The target, a putative toxin from an Actinomycetota toxin-antitoxin system annotated as a cytotoxic translational repressor, posed a problem of mixed chemistry. Its site combined helices and strands, with aliphatic and aromatic groups lying among charged side chains and backbone amides. A binder had to cover the nonpolar groups without leaving the polar ones stripped of water and unpaired.

Target sequence: MTFYIVVTRTAGRQLAERLSESAATACVEFLFGPLADEPHRVGAPLRAPFTGQWRARRGEYRVRYRIDDANGIVYVLDIDHRR

Starting nanobody sequence: EVQLVESGGGLVQPGGSLRLSCAASGRLFRLLALAWYRQAPGKGRELVAGITFNGGIAYADSVKGRFTISRDNAKNTLYLQMNSLRPEDTAVYYCVAKYGIYDTEYLKRAEEFLYWGQGTLVTVSS

Folding the sequences together gives this model.
Amino acid sequence: MTFYIVVTRTAGRQLAERLSESAATACVEFLFGPLADEPHRVGAPLRAPFTGQWRARRGEYRVRYRIDDANGIVYVLDIDHRR
Amino acid sequence: EVQLVESGGGLVQPGGSLRLSCAASGRLFRLLALAWYRQAPGKGRELVAGITFNGGIAYADSVKGRFTISRDNAKNTLYLQMNSLRPEDTAVYYCVAKYGIYDTEYLKRAEEFLYWGQGTLVTVSS
């Protein structure tokens, strides 16, 4: 089952402001491909203070997200450069 | 943030044509999914046409064959060519955008679009 991806306004702004064009492109392809397909596999669960949330790390960027399994939705909460 | 400015609306006779333009701000225009929504008086907003960030296109059934959506990433501009206009096409037309929609079915979800233009009025009347 492919999850529906919701990019929050905050995450969308971060995508535009914090990443190079090539990193932003790779990030979008990740969100709407591997993340949508396997959100529990492509990242790892976080501990406090972000308990219940997840993080995926890719070369130049990281994504923090929340999974609503009941509705099949992934909320992308934060996108940032890995440095 | 992304700002969107529509132009090209106006009064036209049935059977006529108009071309709408939407100028977008922002450095990542290429990554936007873009669409035209319209709202007729007393009605809800409906998808007219949309393009995903990776080039997928959807049209409302009522406009297929008459309207053509296109984008120019070099000019940060979205277009809607409207041919064979009918009185029922009368509406305010909105340019809308969201990062990252790749599947055309999501274009129909008005609430998912984060950025909306002010709208341009199209009136089709004798």

All structures and outcomes were computed rather than measured, each comparison resting on a score for the predicted interface. Each variant was made from the incumbent, the best design so far. Residues were numbered sequentially along each chain, without an antibody numbering scheme.

## Variant 1: L28I and Y102R

In the binder's CDR1 loop, L28 lay against target L15, A16 and A24, while Y102 in CDR3 rested on target F32. With L28I and Y102R, predicted affinity was about the same, and the incumbent stayed. I28 retained only target A16, and R102 hydrogen-bonded to the backbone of target F32. New bonds, including one from binder K98 to target Y4, may have offset the lost packing.

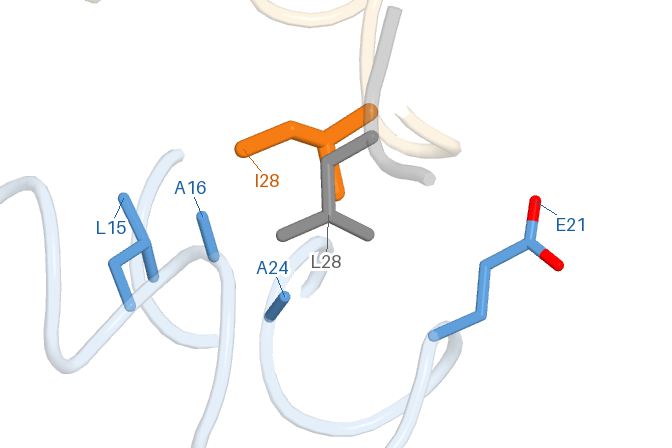
L28I near target L15, A16, E21 and A24, with the old side chain gray, the new one orange and target residues blue. Only one of the repeated predictions is pictured each time, with dashes for its possible hydrogen bonds; the text follows the consensus of the predictions, so the two can differ.

## Variant 2: L28I and G100K

L28I, again facing target L15, A16 and A24, was paired with G100K at a CDR3 glycine that grazed target F32. The variant was inferior by the score and could not be placed reliably. Since L28I had been tolerated in another pairing, suspicion fell on lysine's bulk or charge.

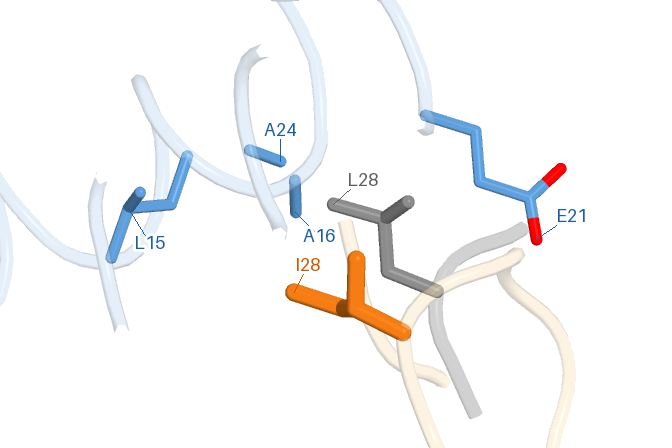
L28I beside target L15, A16, E21 and A24.

## Variant 3: Y99M

Y99M replaced a CDR3 ring that lay on the target helix at G12 and L15. Predicted affinity was lower, and the binding geometry was uncertain. Glycine leaves a shallow patch on a helix, which a flat ring probably covered better than flexible methionine.

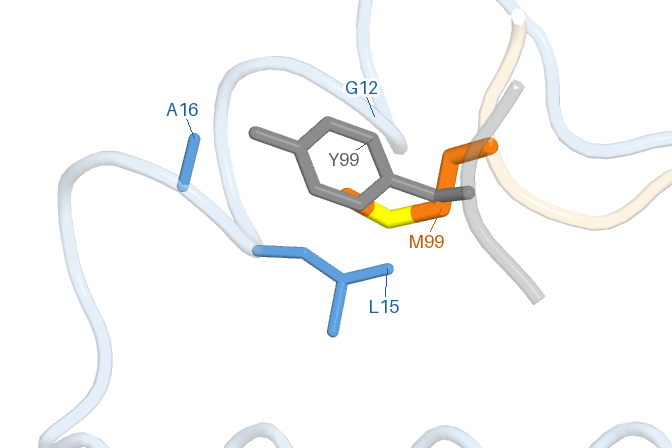
Y99M beside target G12, L15 and A16.

## Variant 4: Y106I

The CDR3 residue Y106 packed against Y4 on a target strand. Changing it to isoleucine gave a design inferior by the score, with no dependable model of the complex. The shorter, branched side chain may have lacked the reach and aromatic face needed there.

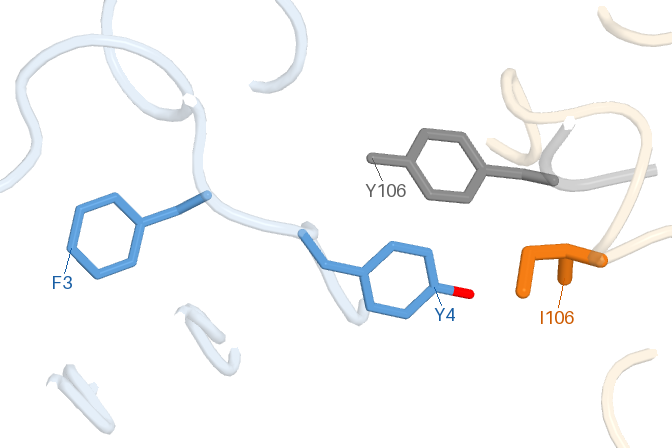
Y106I near target F3 and Y4.

## Variant 5: L28M and G100Y

L28M altered the leucine touching target L15, A16 and A24, and G100Y added a ring where glycine had skimmed target F32. Predicted affinity was lower, and no trustworthy arrangement emerged. Both replacements of binder G100 had now accompanied losses, suggesting limited room or a need for glycine's flexibility, although neither was tested alone.

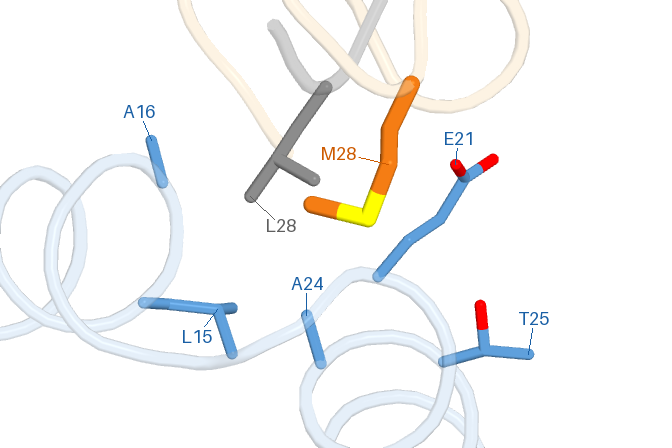
L28M among target L15, A16, E21, A24 and T25.

## Variant 6: Y99F and E112D

Y99F removed the hydroxyl from the ring over target G12 and L15, and E112D shortened a CDR3 acid that touched and hydrogen-bonded to target Y4. Superior by the score, this variant became the incumbent. Both new residues kept those contacts, and binder K98 gained a hydrogen bond to target Y4, as it had without net benefit in variant 1. A less polar ring or a less mobile acid could have helped, but their effects were not separated.

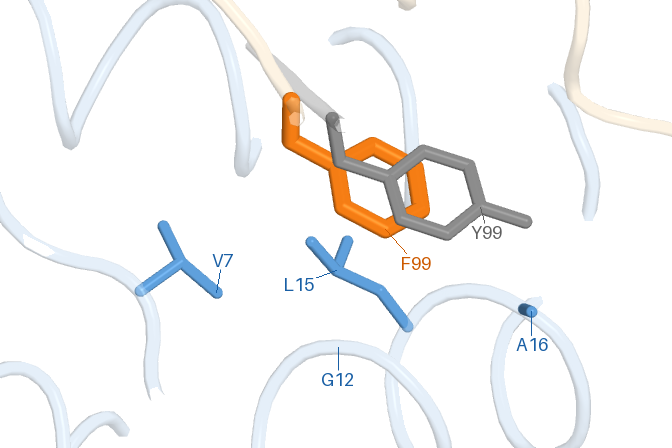
Y99F beside target V7, G12, L15 and A16.

## Variant 7: R30S and L114M

R30S shortened a CDR1 arginine hydrogen-bonded to target T25, while L114M replaced a CDR3 leucine lying against target R9. The pair gave lower predicted affinity. S30 made no lasting contact, and M114 kept a backbone hydrogen bond to target R9 but shifted its packing to target V7. Either the missing T25 bond or the shift could have been responsible.

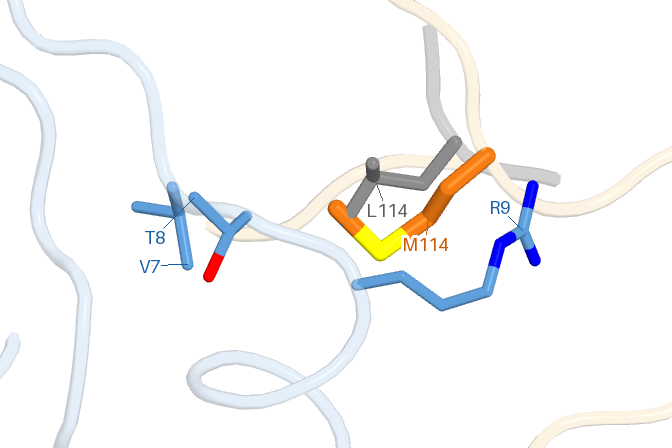
L114M near target V7, T8 and R9.

## Variant 8: L31Q and D112L

In CDR1, L31 contacted target A24, T25 and V28, and in CDR3, D112 hydrogen-bonded to target Y4. L31Q with D112L was far inferior by the score and yielded no reliable complex. Both changes plausibly mismatched their surroundings, one bringing an amide to a largely nonpolar patch and the other removing a hydrogen-bond acceptor.

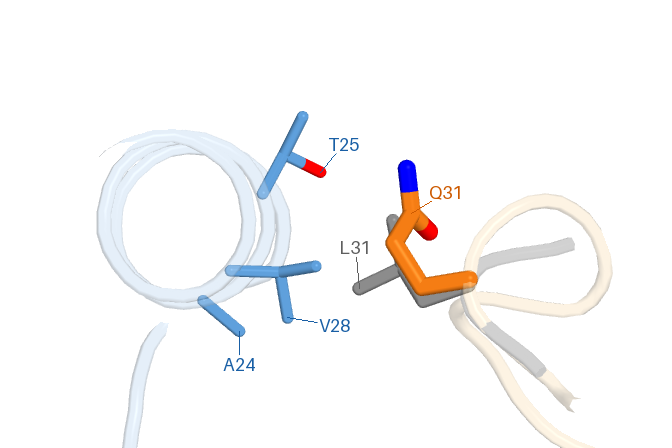
L31Q facing target A24, T25 and V28.

## Variant 9: G100E and Y106E

G100E and Y106E put acids in place of the glycine that brushed target V28 and F32 and the ring that met target Y4. Predicted affinity was far lower, and contacts could not be assigned with confidence. The cost of dehydrating carboxylates against these uncharged groups was a likely cause, along with losing the ring or the glycine.

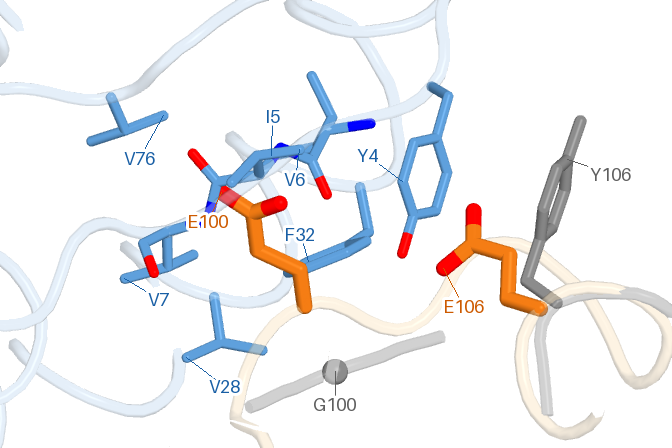
G100E and Y106E laid onto the incumbent's pose, near target Y4, I5, V6, V7, V28, F32 and V76.

## Variant 10: F53T and A110E

F53T removed a CDR2 ring from target V28, and A110E changed a CDR3 residue with no persistent target contact. The variant was superior by the score, and both changes were carried forward. Neither new residue engaged the target steadily. However, binder Y106 took over target F32 from binder Y102, and gained packing and a backbone hydrogen bond at target I5. The benefit may thus have come indirectly, through a resettling of CDR3.

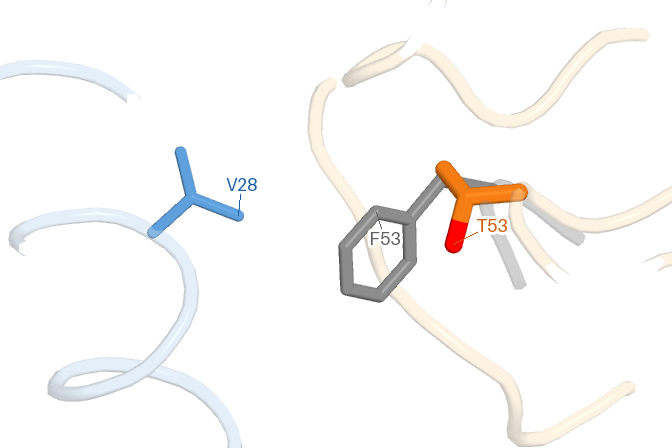
F53T near target V28.

## Variant 11: I101G

I101G deleted a CDR3 side chain that rested on target E29 and F32. Predicted affinity was higher, making this the incumbent. G101 only grazed target F32, but binder Y102 regained that ring and binder E105 reached target Y4. Glycine probably gave the loop room or flexibility to seat its neighbors better.

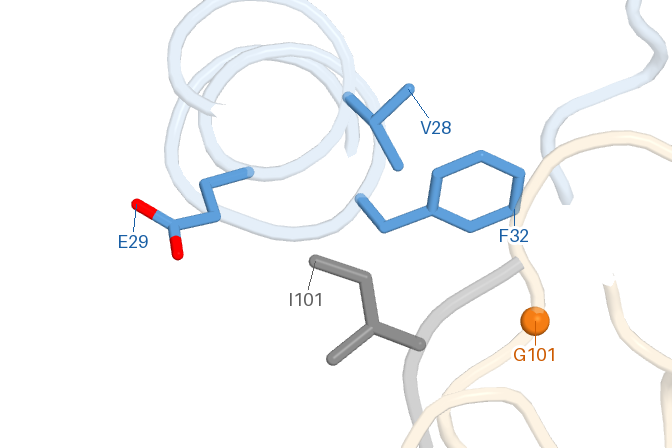
I101G beside target V28, E29 and F32.

## Variant 12: L31Y and Y115P

L31Y enlarged the leucine on target A24 and T25, and Y115P replaced a CDR3 tyrosine in marginal contact with target R9, G12 and R13. By the score, the result was far inferior. Y31 moved to target V28 and E29, hydrogen-bonding to the latter, while P115 had no steady partner and binder Y106 lost its bond to target I5. Proline may have distorted the base of CDR3, or the larger ring may have displaced the binder.

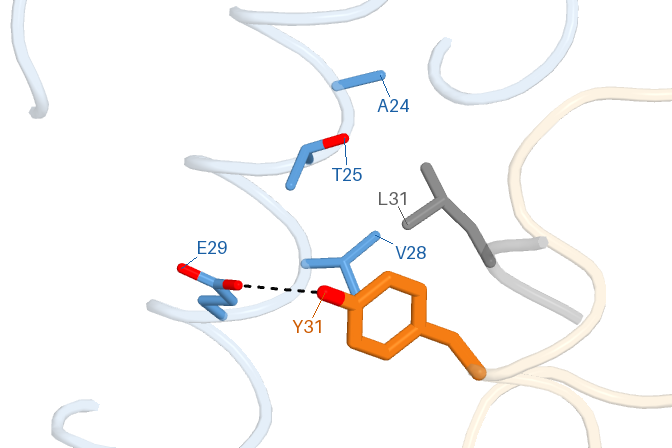
L31Y near target A24, T25, V28 and E29.

## Variant 13: R30Y

Binder R30 formed a salt bridge with target E21 and a hydrogen bond with target T25. R30Y left predicted affinity essentially unchanged and was not kept. Tyrosine both bonded to and packed against target T25, apparently making the salt bridge replaceable.

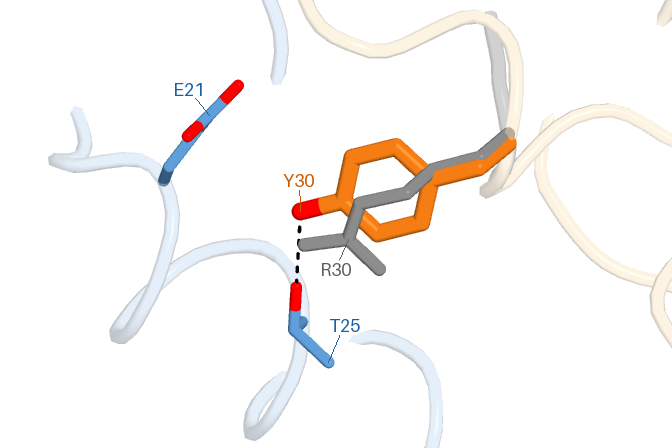
R30Y beside target E21 and T25.

## Variant 14: R109H

R109H changed a CDR3 arginine lying against target Y4. The variant was level with the incumbent by the score and was set aside. Histidine kept the contact, although binder E105 lost its own with Y4, suggesting that position 109 supplied surface more than charge.

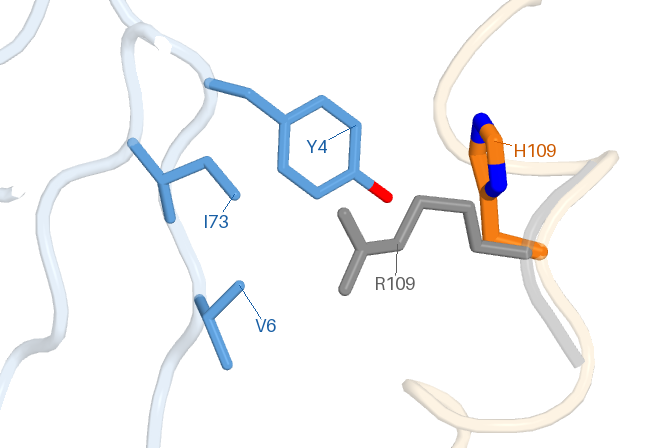
R109H near target Y4, V6 and I73.

## Variant 15: R27V

In CDR1, R27 hydrogen-bonded to the backbone of target A16 and L19. After R27V, predicted affinity was similar and the incumbent stood. Valine simply packed on target A16, so the arginine's bonds perhaps offered little advantage over bonds to water.

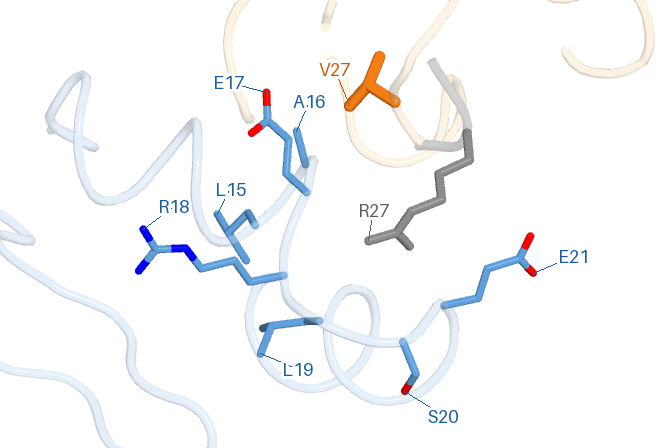
R27V beside the target segment from L15 to E21.

## Variant 16: L28S

L28S put a small polar residue where leucine had covered target A16, E21 and A24. The score hardly distinguished the two designs, and leucine stayed. Serine made only glancing contact with target L15 and A16, implying that the leucine's packing contributed little overall.

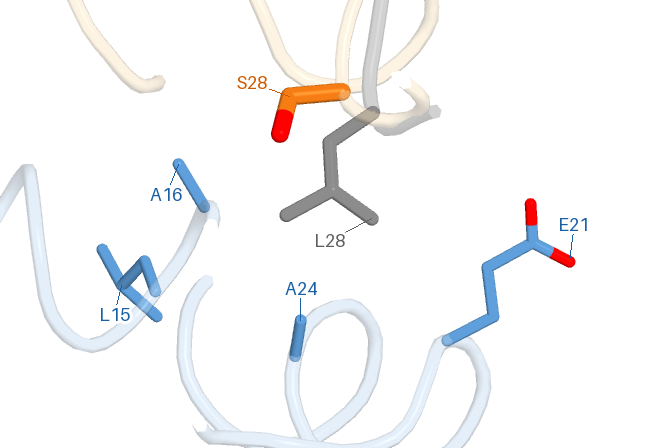
L28S near target L15, A16, E21 and A24.

## Variant 17: E105F

E105F exchanged a CDR3 acid touching target Y4 for an aromatic ring. Predicted affinity held about steady, and the change was not adopted. F105 also met target Y4, while binder D112 lost its packing there, so one contact may have been traded for another.

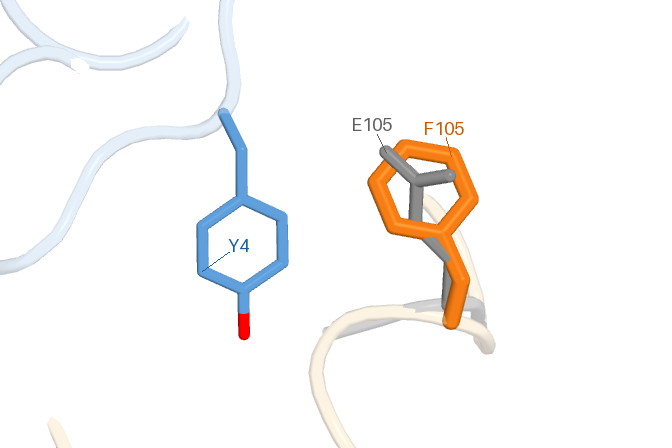
E105F beside target Y4.

## Variant 18: R27Q and D112G

R27Q replaced the arginine bonded to the backbone of target A16 and L19, and D112G removed the acid bonded to target Y4. Predicted affinity was far lower. Q27 and G112 scarcely reached target E21 and V6, respectively. The backbone of binder E111 bonded to target Y4 instead, and binder Y106 lost its bond to target I5. Given the tolerance of R27V, losing the aspartate was the likelier cause.

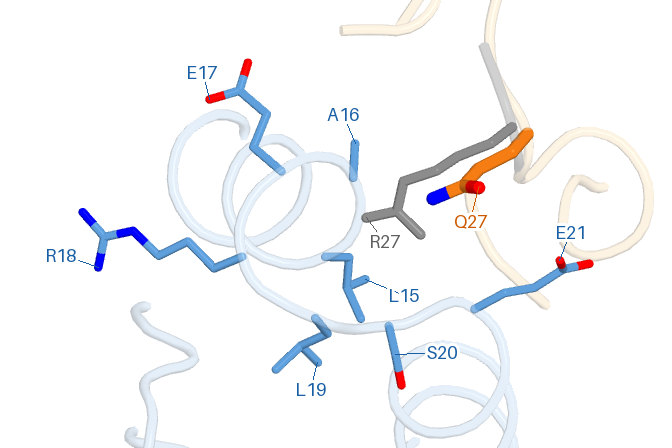
R27Q beside the target segment from L15 to E21.

## Variant 19: R27S

R27S alone shortened the arginine that reached the backbone of target A16 and L19. The variant was comparable by the score, and the incumbent remained. Serine merely skimmed target E21, strengthening the inference that D112G had driven the preceding loss.

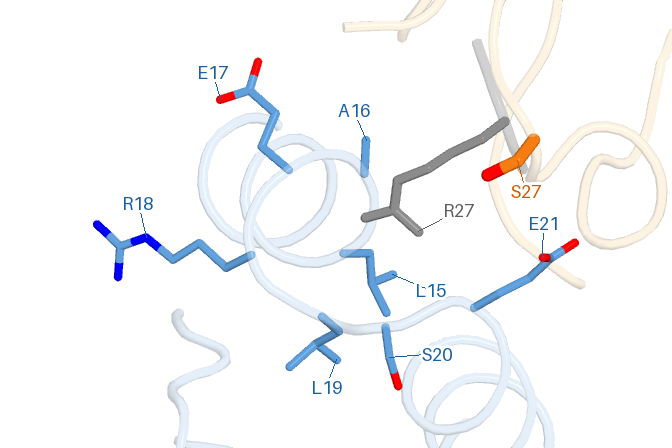
R27S beside the target segment from L15 to E21.

## The resulting design and the site's preferences

The best design was variant 11, which carried F53T, Y99F, I101G, A110E and E112D and had far higher predicted affinity than the start.

Final sequence: EVQLVESGGGLVQPGGSLRLSCAASGRLFRLLALAWYRQAPGKGRELVAGITTNGGIAYADSVKGRFTISRDNAKNTLYLQMNSLRPEDTAVYYCVAKFGGYDTEYLKREEDFLYWGQGTLVTVSS

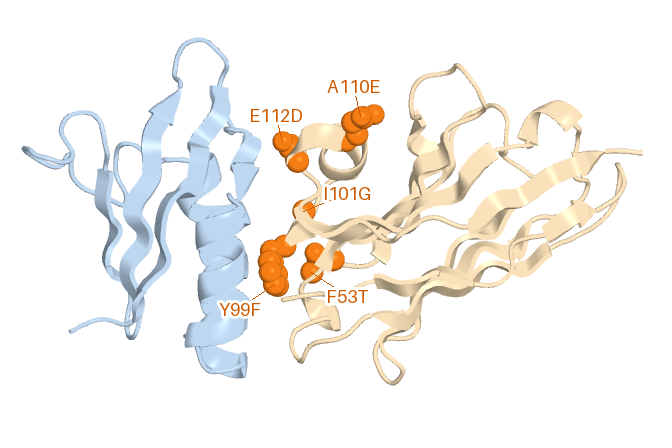
The final complex, with the target pale blue, the binder pale orange and side chains that differ from the start as orange spheres.

The predictions favored an interface carried mainly by CDR3: an aromatic ring at binder position 99 over target G12 and L15, tyrosine at 106 against target Y4, I5 and F32, and an acid at 112 bonded to target Y4. Single changes supported both rings, as well as glycine at 101. Evidence for the acid, for glycine at 100 and for leucines at 31 and 114 came only from paired changes, as did that for T53 and E110.

Binder positions 27, 28, 105 and 109 tolerated quite different side chains, and position 30 accepted another hydrogen-bond partner for target T25. The predictions argued against removing the rings at 99 and 106 and, less certainly, against losing the acid at 112, adding bulk or charge at 100, placing a polar or larger residue at 31, or putting proline at 115.